Interviewer: The target is an HK97 gp10 family phage protein from Actinomadura: MSTPTGDAITERWLSELLAELGDGPDQIHTALREAKITGQRGSRYDCPLARYVADHARKRVPSAQVKVRVYEGAVVVEIEESDTGGYREVGVEQSEAVKRFVQAFDGGYYLDLVDRAAA

The starting minibinder is: GRSPEEIAERLVREMMARYARRFYAKAESDPGIVEWKFESFLRSAKHRLSRGAVLSEEEIAREFEAFLEAEFPEFAAALARQ

In silico complex, binder last:
């Protein structure tokens, strides 16, 4: 019965998902660490925040292709339905907590969230 | 030969450069939001073109200006003063 389409990804859903991470950069760090998310510094697509959001969006709409982009001040989810080719984007402005986390992470903080070196 | 998607990207980029001074204050304070909105318009246009939409350069330019007016009230105000 359930037909989870890209329509299940909304601005409200995205805002609430991000808010659940916490109300400051240290709380967001703790939430991402507990979720076992890592990523790359200075990356729009492969930072821990982008990966966290992408993982949740894929669970919510497993039939869709999802890409997440983290801009300075925004988070954007691109959704393309595999069966229809339908395309849409959902984006929200970052809260101050999220902005501060991203700036701190890209600036060298929270080393435990950085992908381990391959070699 | 350029693809329709490449033509659209060039046009939008040229229009961004043309209008840059109208958005300069916004781009300094919220550069990622400005970048997001421009790229979002471009991705939408490219997707439509990849699915077979026929859009002239004039139509893309008109849609981009309408998009800017809707997303950036300061652009609409600056345009009206011309």
């Amino acid at each position: 019965m359930s037909t989870p389409t890209g329509d299940a990804i909304t601005e409200r859903w995205l805002s609430e998902l991000l808010a659940e991470l916490g109300d400051g950069p240290d709380q967001i760090h703790t939430a991402l660490r507990e979720a076992k998310i890592t990523g790359q510094r200075g990356s729009r697509y492969d930072c821990p925040l982008a990966r966290y959001v992408a993982d949740h969006a894929r669970k919510r709409v497993p039939s869709a292709q999802v890409k997440v982009r983290v801009y300075e001040g925004a988070v954007v989810v691109e959704i393309e339905e595999s069966d229809t080719g339908g395309y849409r984007e959902v984006g929200v402005e970052q809260s101050e907590a999220v902005k501060r986390f991203v700036q701190a992470f890209d600036g060298g903080y929270y080393l435990d969230l950085v992908d381990r070196a391959a070699a | 030969g350029r693809s329709p998607e490449e033509i659209a990207e060039r046009l939008v980029r040229e229009m961004m450069a043309r209008y840059a001074r109208r958005f300069y204050a916004k781009a300094e304070s919220d550069p990622g939001i400005v970048e997001w909105k421009f790229e979002s318009f471009l991705r939408s246009a490219k997707h439509r073109l990849s699915r077979g939409a026929v859009l002239s350069e004039e139509e893309i330019a008109r849609e981009f200006e309408a998009f800017l007016e809707a997303e950036f009230p300061e652009f609409a105000a600056a345009l009206a003063r011309q």

Designer: Nothing here is measured; all structures and effects on binding are a model's predictions.

Interviewer: Tell me whether the binder change R51Q affects binding.

Designer: It isn't predicted to, so the starting design remains our baseline, the best so far. Arg51, on helix 2, hydrogen-bonds to the backbone of target Thr84. Glutamine makes no lasting contact, suggesting that bond is dispensable.

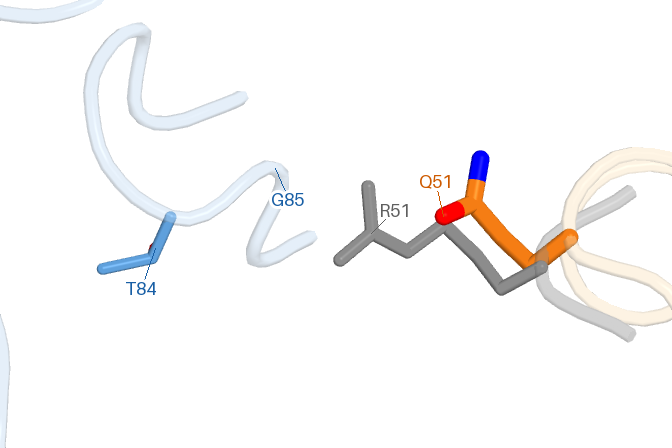
R51Q beside target Thr84 and Gly85, with the old side chain gray, the new one orange and target residues blue. In every panel, a dashed line is a polar contact in that particular model; only those that persist from model to model count as bonds in the text.

Interviewer: Does G32A with E39M outperform the baseline?

Designer: No, it is predicted to do far worse, with no reliable placement on the target. On helix 2, Gly32 shares a backbone hydrogen bond with target Glu72, while Glu39 forms a salt bridge with target Arg44 and a hydrogen bond with Tyr71. Alanine adds bulk and methionine removes the charge; either could be responsible.

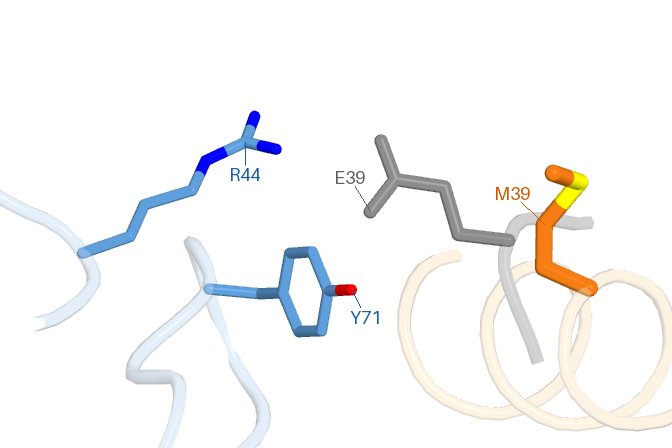
E39M beside target Arg44 and Tyr71.

Interviewer: Does the S44I variant bind less well?

Designer: No, it is predicted to bind better and becomes the baseline. Ser44 on helix 2 has no steady partner, whereas isoleucine rests against target Tyr87, probably giving that ring a hydrophobic surface to cover. Binder His47 also gains a hydrogen bond to target Glu80.

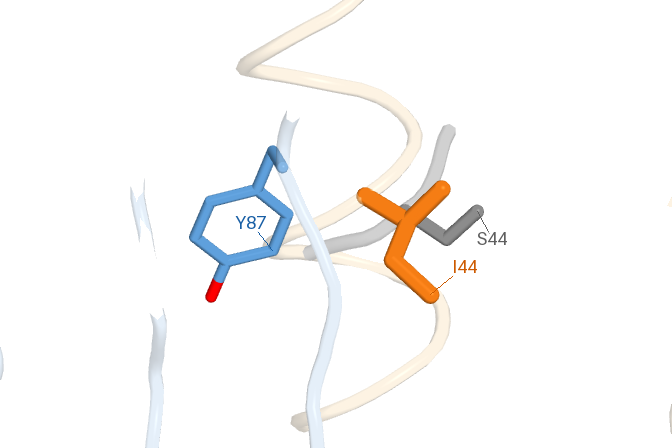
S44I beside target Tyr87.

Interviewer: Can you tell me whether R43K with R51Y damages the interface?

Designer: Yes, predicted binding suffers, so neither stays. Arg43 on helix 2 forms salt bridges with target Glu78 and Glu89 and a hydrogen bond with Tyr71. Lysine, lacking arginine's broad tip, keeps only Glu78 of those three, though it reaches target Tyr45. Tyr51 leans on target Gly85, which arginine only grazes. The lost Arg43 bonds are a plausible cause, but the changes aren't separated.

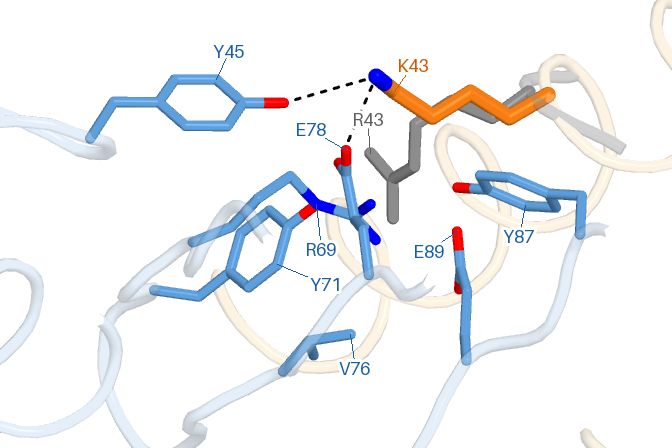
R43K among target residues including Tyr45, Tyr71, Glu78 and Glu89.

Interviewer: Tell me whether E35D affects binding.

Designer: It seems to: predicted binding weakens sharply, and the change is dropped. Glu35 on helix 2 pairs with target Arg44 and lies against Tyr71. With aspartate, no convincing complex emerges. The charge is the same, so the shorter reach may be the problem.

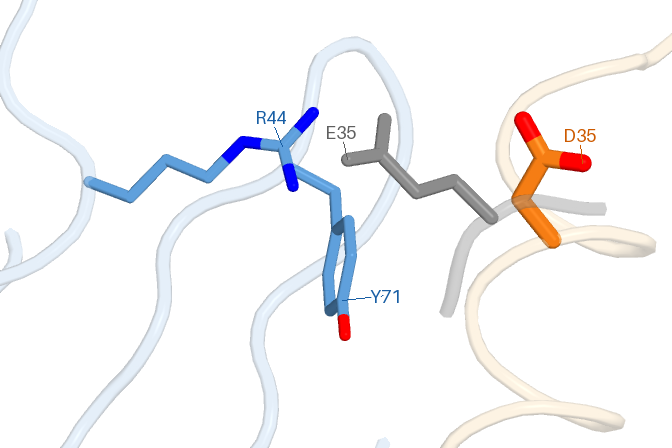
E35D beside target Arg44 and Tyr71.

Interviewer: Is it fair to say that A27G, I33V and A70K together outperform the baseline?

Designer: Yes, in the prediction, and all three carry forward. Valine at 33, on helix 2, meets target Glu93 as isoleucine does. Loop position 27 and helix 3 position 70 have no steady target contact before or after. Binder Asp30 gains a salt bridge with target Lys99, perhaps through a loop adjustment, but no single change can take the credit.

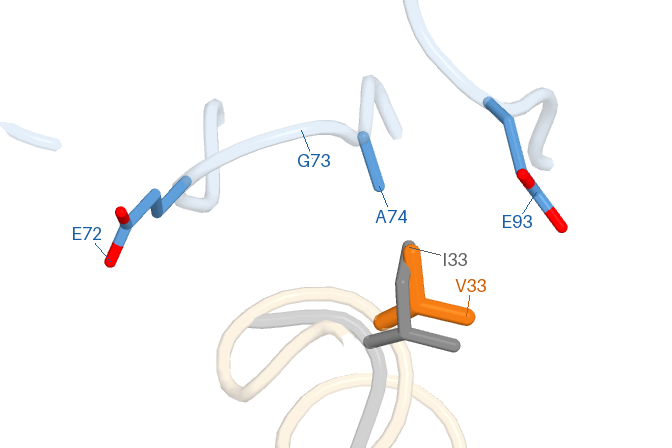
I33V beside target Glu72, Gly73, Ala74 and Glu93.

Interviewer: Does V33A bind less well than this new baseline?

Designer: Yes, less well as modelled, so valine stays. Alanine makes a backbone hydrogen bond with target Glu72 but gives up the packing against Glu93, and binder Trp36 loses touch with target Val92. A methyl group seems too small here.

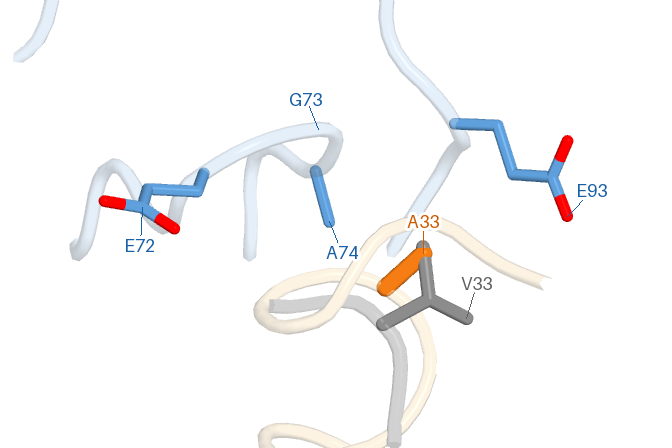
V33A beside target Glu72, Gly73, Ala74 and Glu93.

Interviewer: Would H47M damage the interface?

Designer: Yes, binding is expected to suffer, and histidine stays. His47 on helix 2 sits against target Tyr87 and hydrogen-bonds to the Gly85 backbone. With methionine the binder docks differently, placing that residue by target Ala74, Gly91, Val92 and Glu93. Histidine's polar ring may help fix the binder's position.

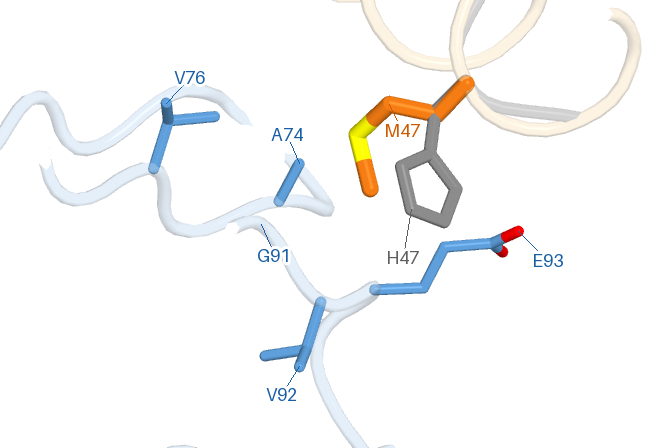
H47M near target Ala74, Gly91, Val92 and Glu93, with the old binder overlaid on the new pose.

Interviewer: Tell me whether R51Q makes a difference on the present baseline.

Designer: It doesn't appear to in the model, and it isn't kept. Arginine bonds to the backbone of target Thr84 and rests on Gly85; glutamine merely brushes both. Again these contacts seem to add little.

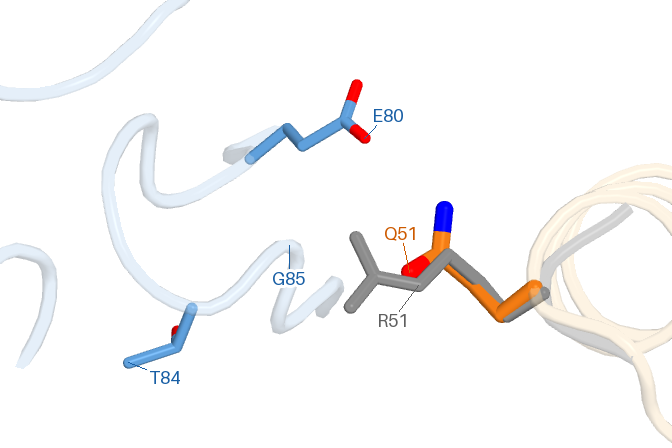
R51Q beside target Glu80, Thr84 and Gly85.

Interviewer: Does I7T outperform the baseline?

Designer: No, predicted performance is on par, so the baseline stands. Neither residue at this helix 1 position engages the target. Binder Arg51 slips off target Gly85 at no apparent cost.

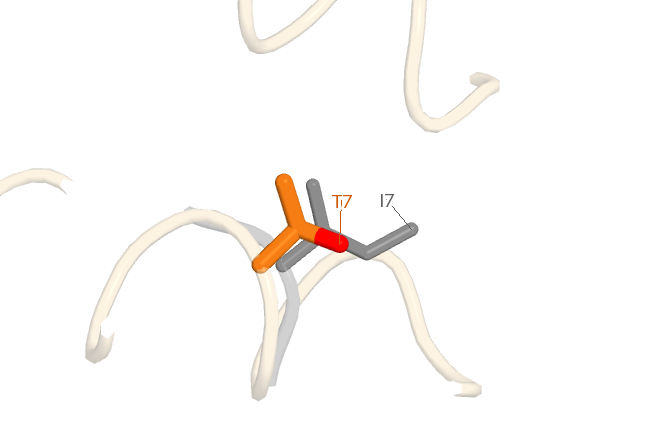
I7T, with no target residue near enough to draw.

Interviewer: Does D30F with S40R bind less well?

Designer: No, it is computed to bind better, and both join the baseline. In the loop, Phe30 gives up aspartate's salt bridge with target Lys99 and only skims Glu72. On helix 2, Arg40 lies against target Glu89, replacing serine's hydrogen bond. Binder Trp36 gains a hydrogen bond to Glu89 and contact with target Val90, while leaving Ala74 and Val92. That shift, or positive charge near Glu89, might explain the gain.

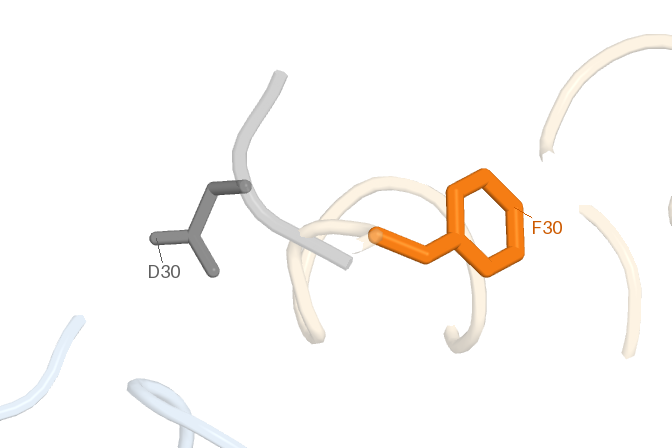
D30F, with the old binder overlaid on the new pose and no target residue near enough to draw.

Interviewer: Can you say whether F30Y, G32S and H47F together damage the interface?

Designer: Yes, predicted binding suffers badly, with no dependable docking, and all are discarded. Phenylalanine cannot make His47's hydrogen bond to target Gly85, serine may crowd the backbone bond to target Glu72, and tyrosine adds a hydroxyl to the loop. This round can't apportion the blame.

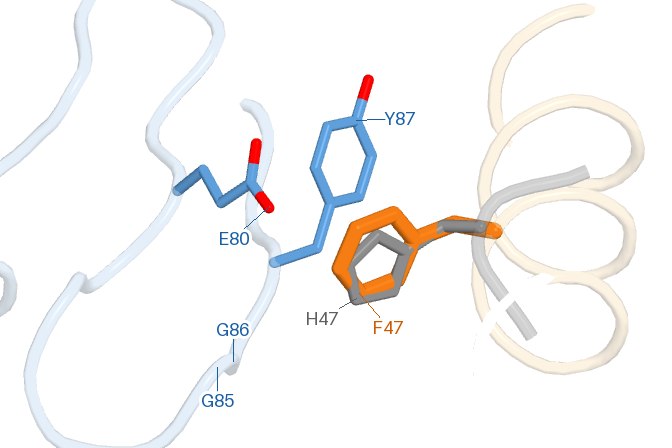
H47F beside target Glu80, Gly85, Gly86 and Tyr87.

Interviewer: Tell me whether F30Q affects binding.

Designer: It seems to: modelled binding weakens, so Phe30 stays. Glutamine trades a glancing contact with target Glu72 for equally faint ones with Gly73, Glu93 and Lys99, which explains little. Binder Trp36 loses target Val90, so the effect may be indirect.

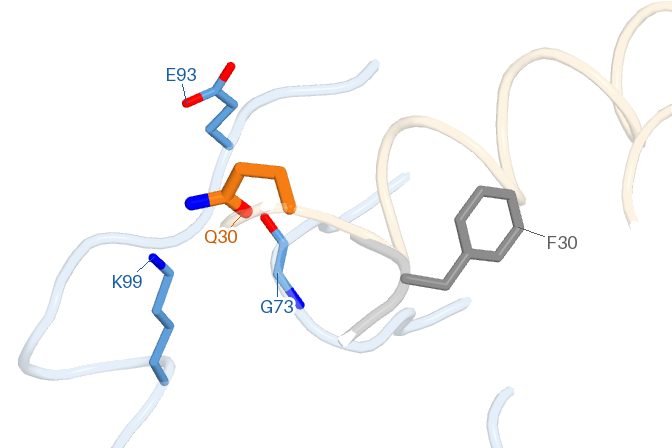
F30Q near target Gly73, Glu93 and Lys99, with the old binder overlaid on the new pose.

Interviewer: Would you say W36M, R43Q and R51Y together outperform the baseline?

Designer: No, they fall far below it in the prediction, and the binder's position becomes uncertain. Trp36 on helix 2 spreads across target Tyr71, Val76, Glu89, Val90 and Gly91, a stretch of strands methionine probably can't cover. Glutamine also removes Arg43's salt bridges, and tyrosine replaces the arginine that bonds to target Thr84, so several losses may combine.

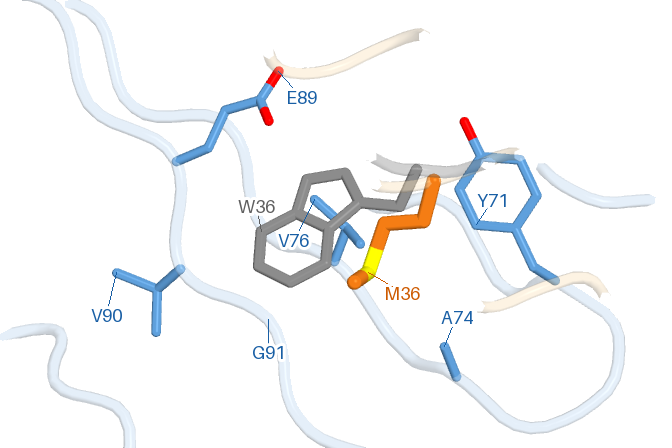
W36M among target residues including Tyr71, Val76, Glu89 and Val90.

Interviewer: Does W36Y with R40N bind less well?

Designer: Yes, far less well by prediction, with no settled arrangement. Tyrosine is aromatic but smaller than tryptophan, and asparagine lacks Arg40's length and charge beside target Glu89. Keeping a ring is apparently not enough in this pairing.

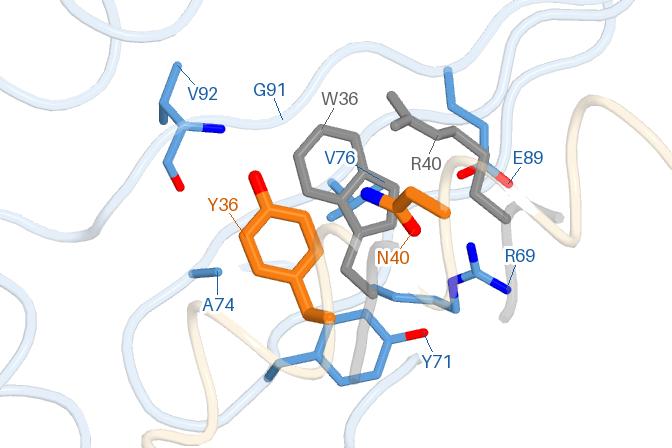
W36Y and R40N near target residues including Tyr71, Val76 and Glu89.

Interviewer: Would W36V with R40A damage the interface?

Designer: Yes, computed binding suffers greatly, and the model can't place the binder with confidence. Both side chains shrink, presumably uncovering the target strands around Val76 and Glu89. The baseline keeps Trp36 and Arg40.

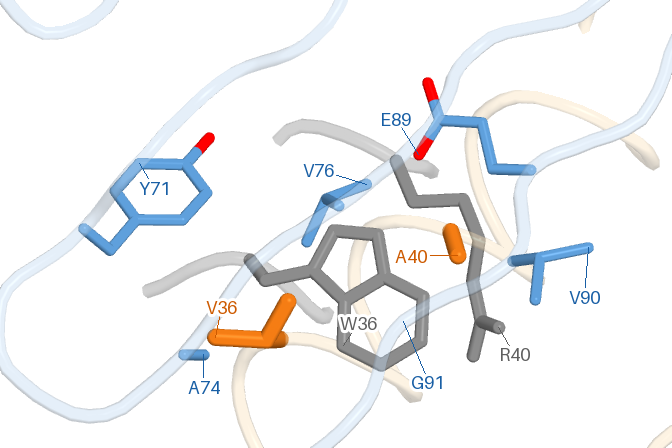
W36V and R40A near target residues including Tyr71, Val76, Glu89 and Val90.

Interviewer: Tell me whether E35L affects binding.

Designer: It seems to: predicted binding weakens, so Glu35 stays. Leucine preserves the contact with target Tyr71 but loses the salt bridge to Arg44. Taken with the aspartate round, this suggests the position needs both reach and negative charge.

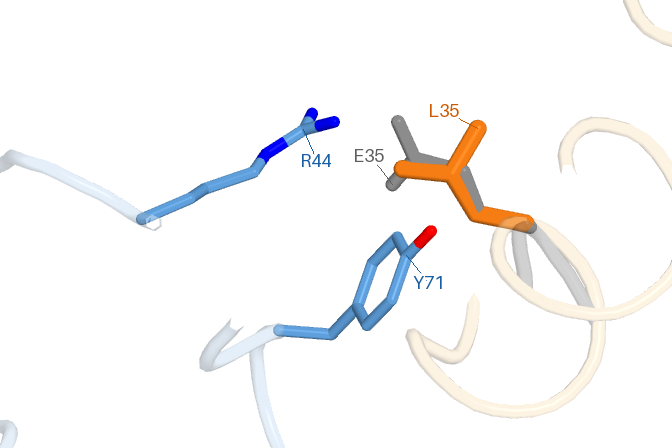
E35L beside target Arg44 and Tyr71.

Interviewer: Do F30H, W36H and E39L together outperform the baseline?

Designer: No, they are predicted to do much worse and give no trustworthy complex. Leucine can't reproduce Glu39's salt bridges with target Arg44 and Arg69, and histidine offers the strands less surface than Trp36. Losing Phe30, which skims target Glu72, may contribute too.

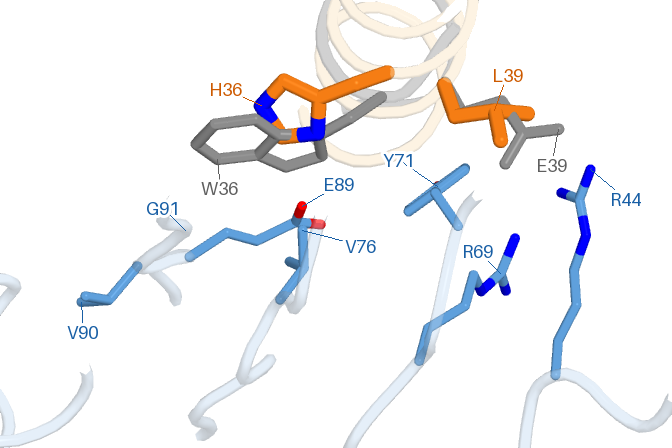
W36H and E39L overlaid on the earlier design's pose, near target residues including Arg44, Arg69, Tyr71 and Glu89.

Interviewer: Does E39Q with R40K bind less well than the baseline?

Designer: Yes, much less well in the model, so neither is kept. Lysine touches target Glu89 as arginine does. Glutamine hydrogen-bonds to target Arg69 and Tyr71 but loses both of Glu39's salt bridges. The missing charge is the likelier cause, though it isn't isolated.

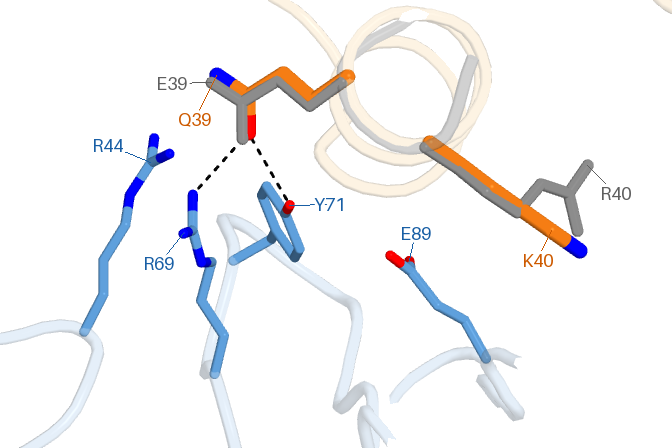
E39Q and R40K beside target Arg44, Arg69, Tyr71 and Glu89.

Interviewer: Which design comes out best overall?

Designer: The one carrying A27G, D30F, I33V, S40R, S44I and A70K. It is predicted to bind far better than the start, with a confidently modelled interface. Its sequence is: GRSPEEIAERLVREMMARYARRFYAKGESFPGVVEWKFERFLRIAKHRLSRGAVLSEEEIAREFEAFLEKEFPEFAAALARQ

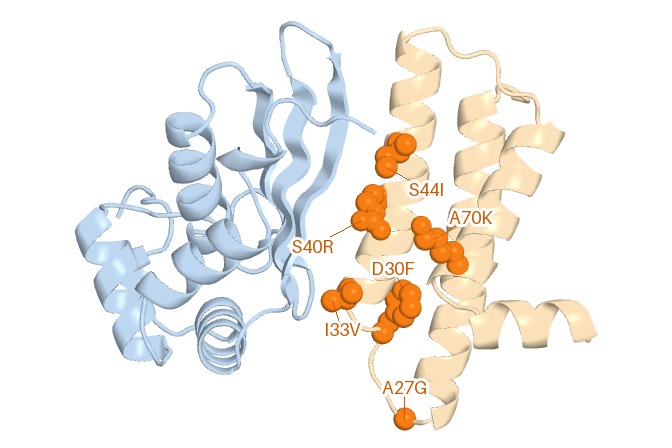
The final complex, with the target pale blue, the binder pale orange and side chains that differ from the start as orange spheres.

Interviewer: What does this target want from a binder?

Designer: The predictions favor a helix laid across the target's strands, matching their charges. Binder Glu35 and Glu39 face target Arg44 and Tyr71, with Glu39 also reaching Arg69. Binder Arg43 pairs with target Glu78 and Glu89, and Arg40 sits beside the latter. For packing, they favor a broad tryptophan at 36, a branched hydrophobic residue at 33 and isoleucine at 44 against target Tyr87. Gly32 and His47 supply hydrogen bonds to the target backbone, and phenylalanine beats glutamine at 30. Position 51 tolerates glutamine, and position 7 threonine.

They argue against shortening or neutralizing Glu35, trimming Val33 or replacing His47. Neutralizing Glu39, shrinking Trp36 and replacing Gly32 or Arg43 also look costly, although that evidence comes only from combined changes.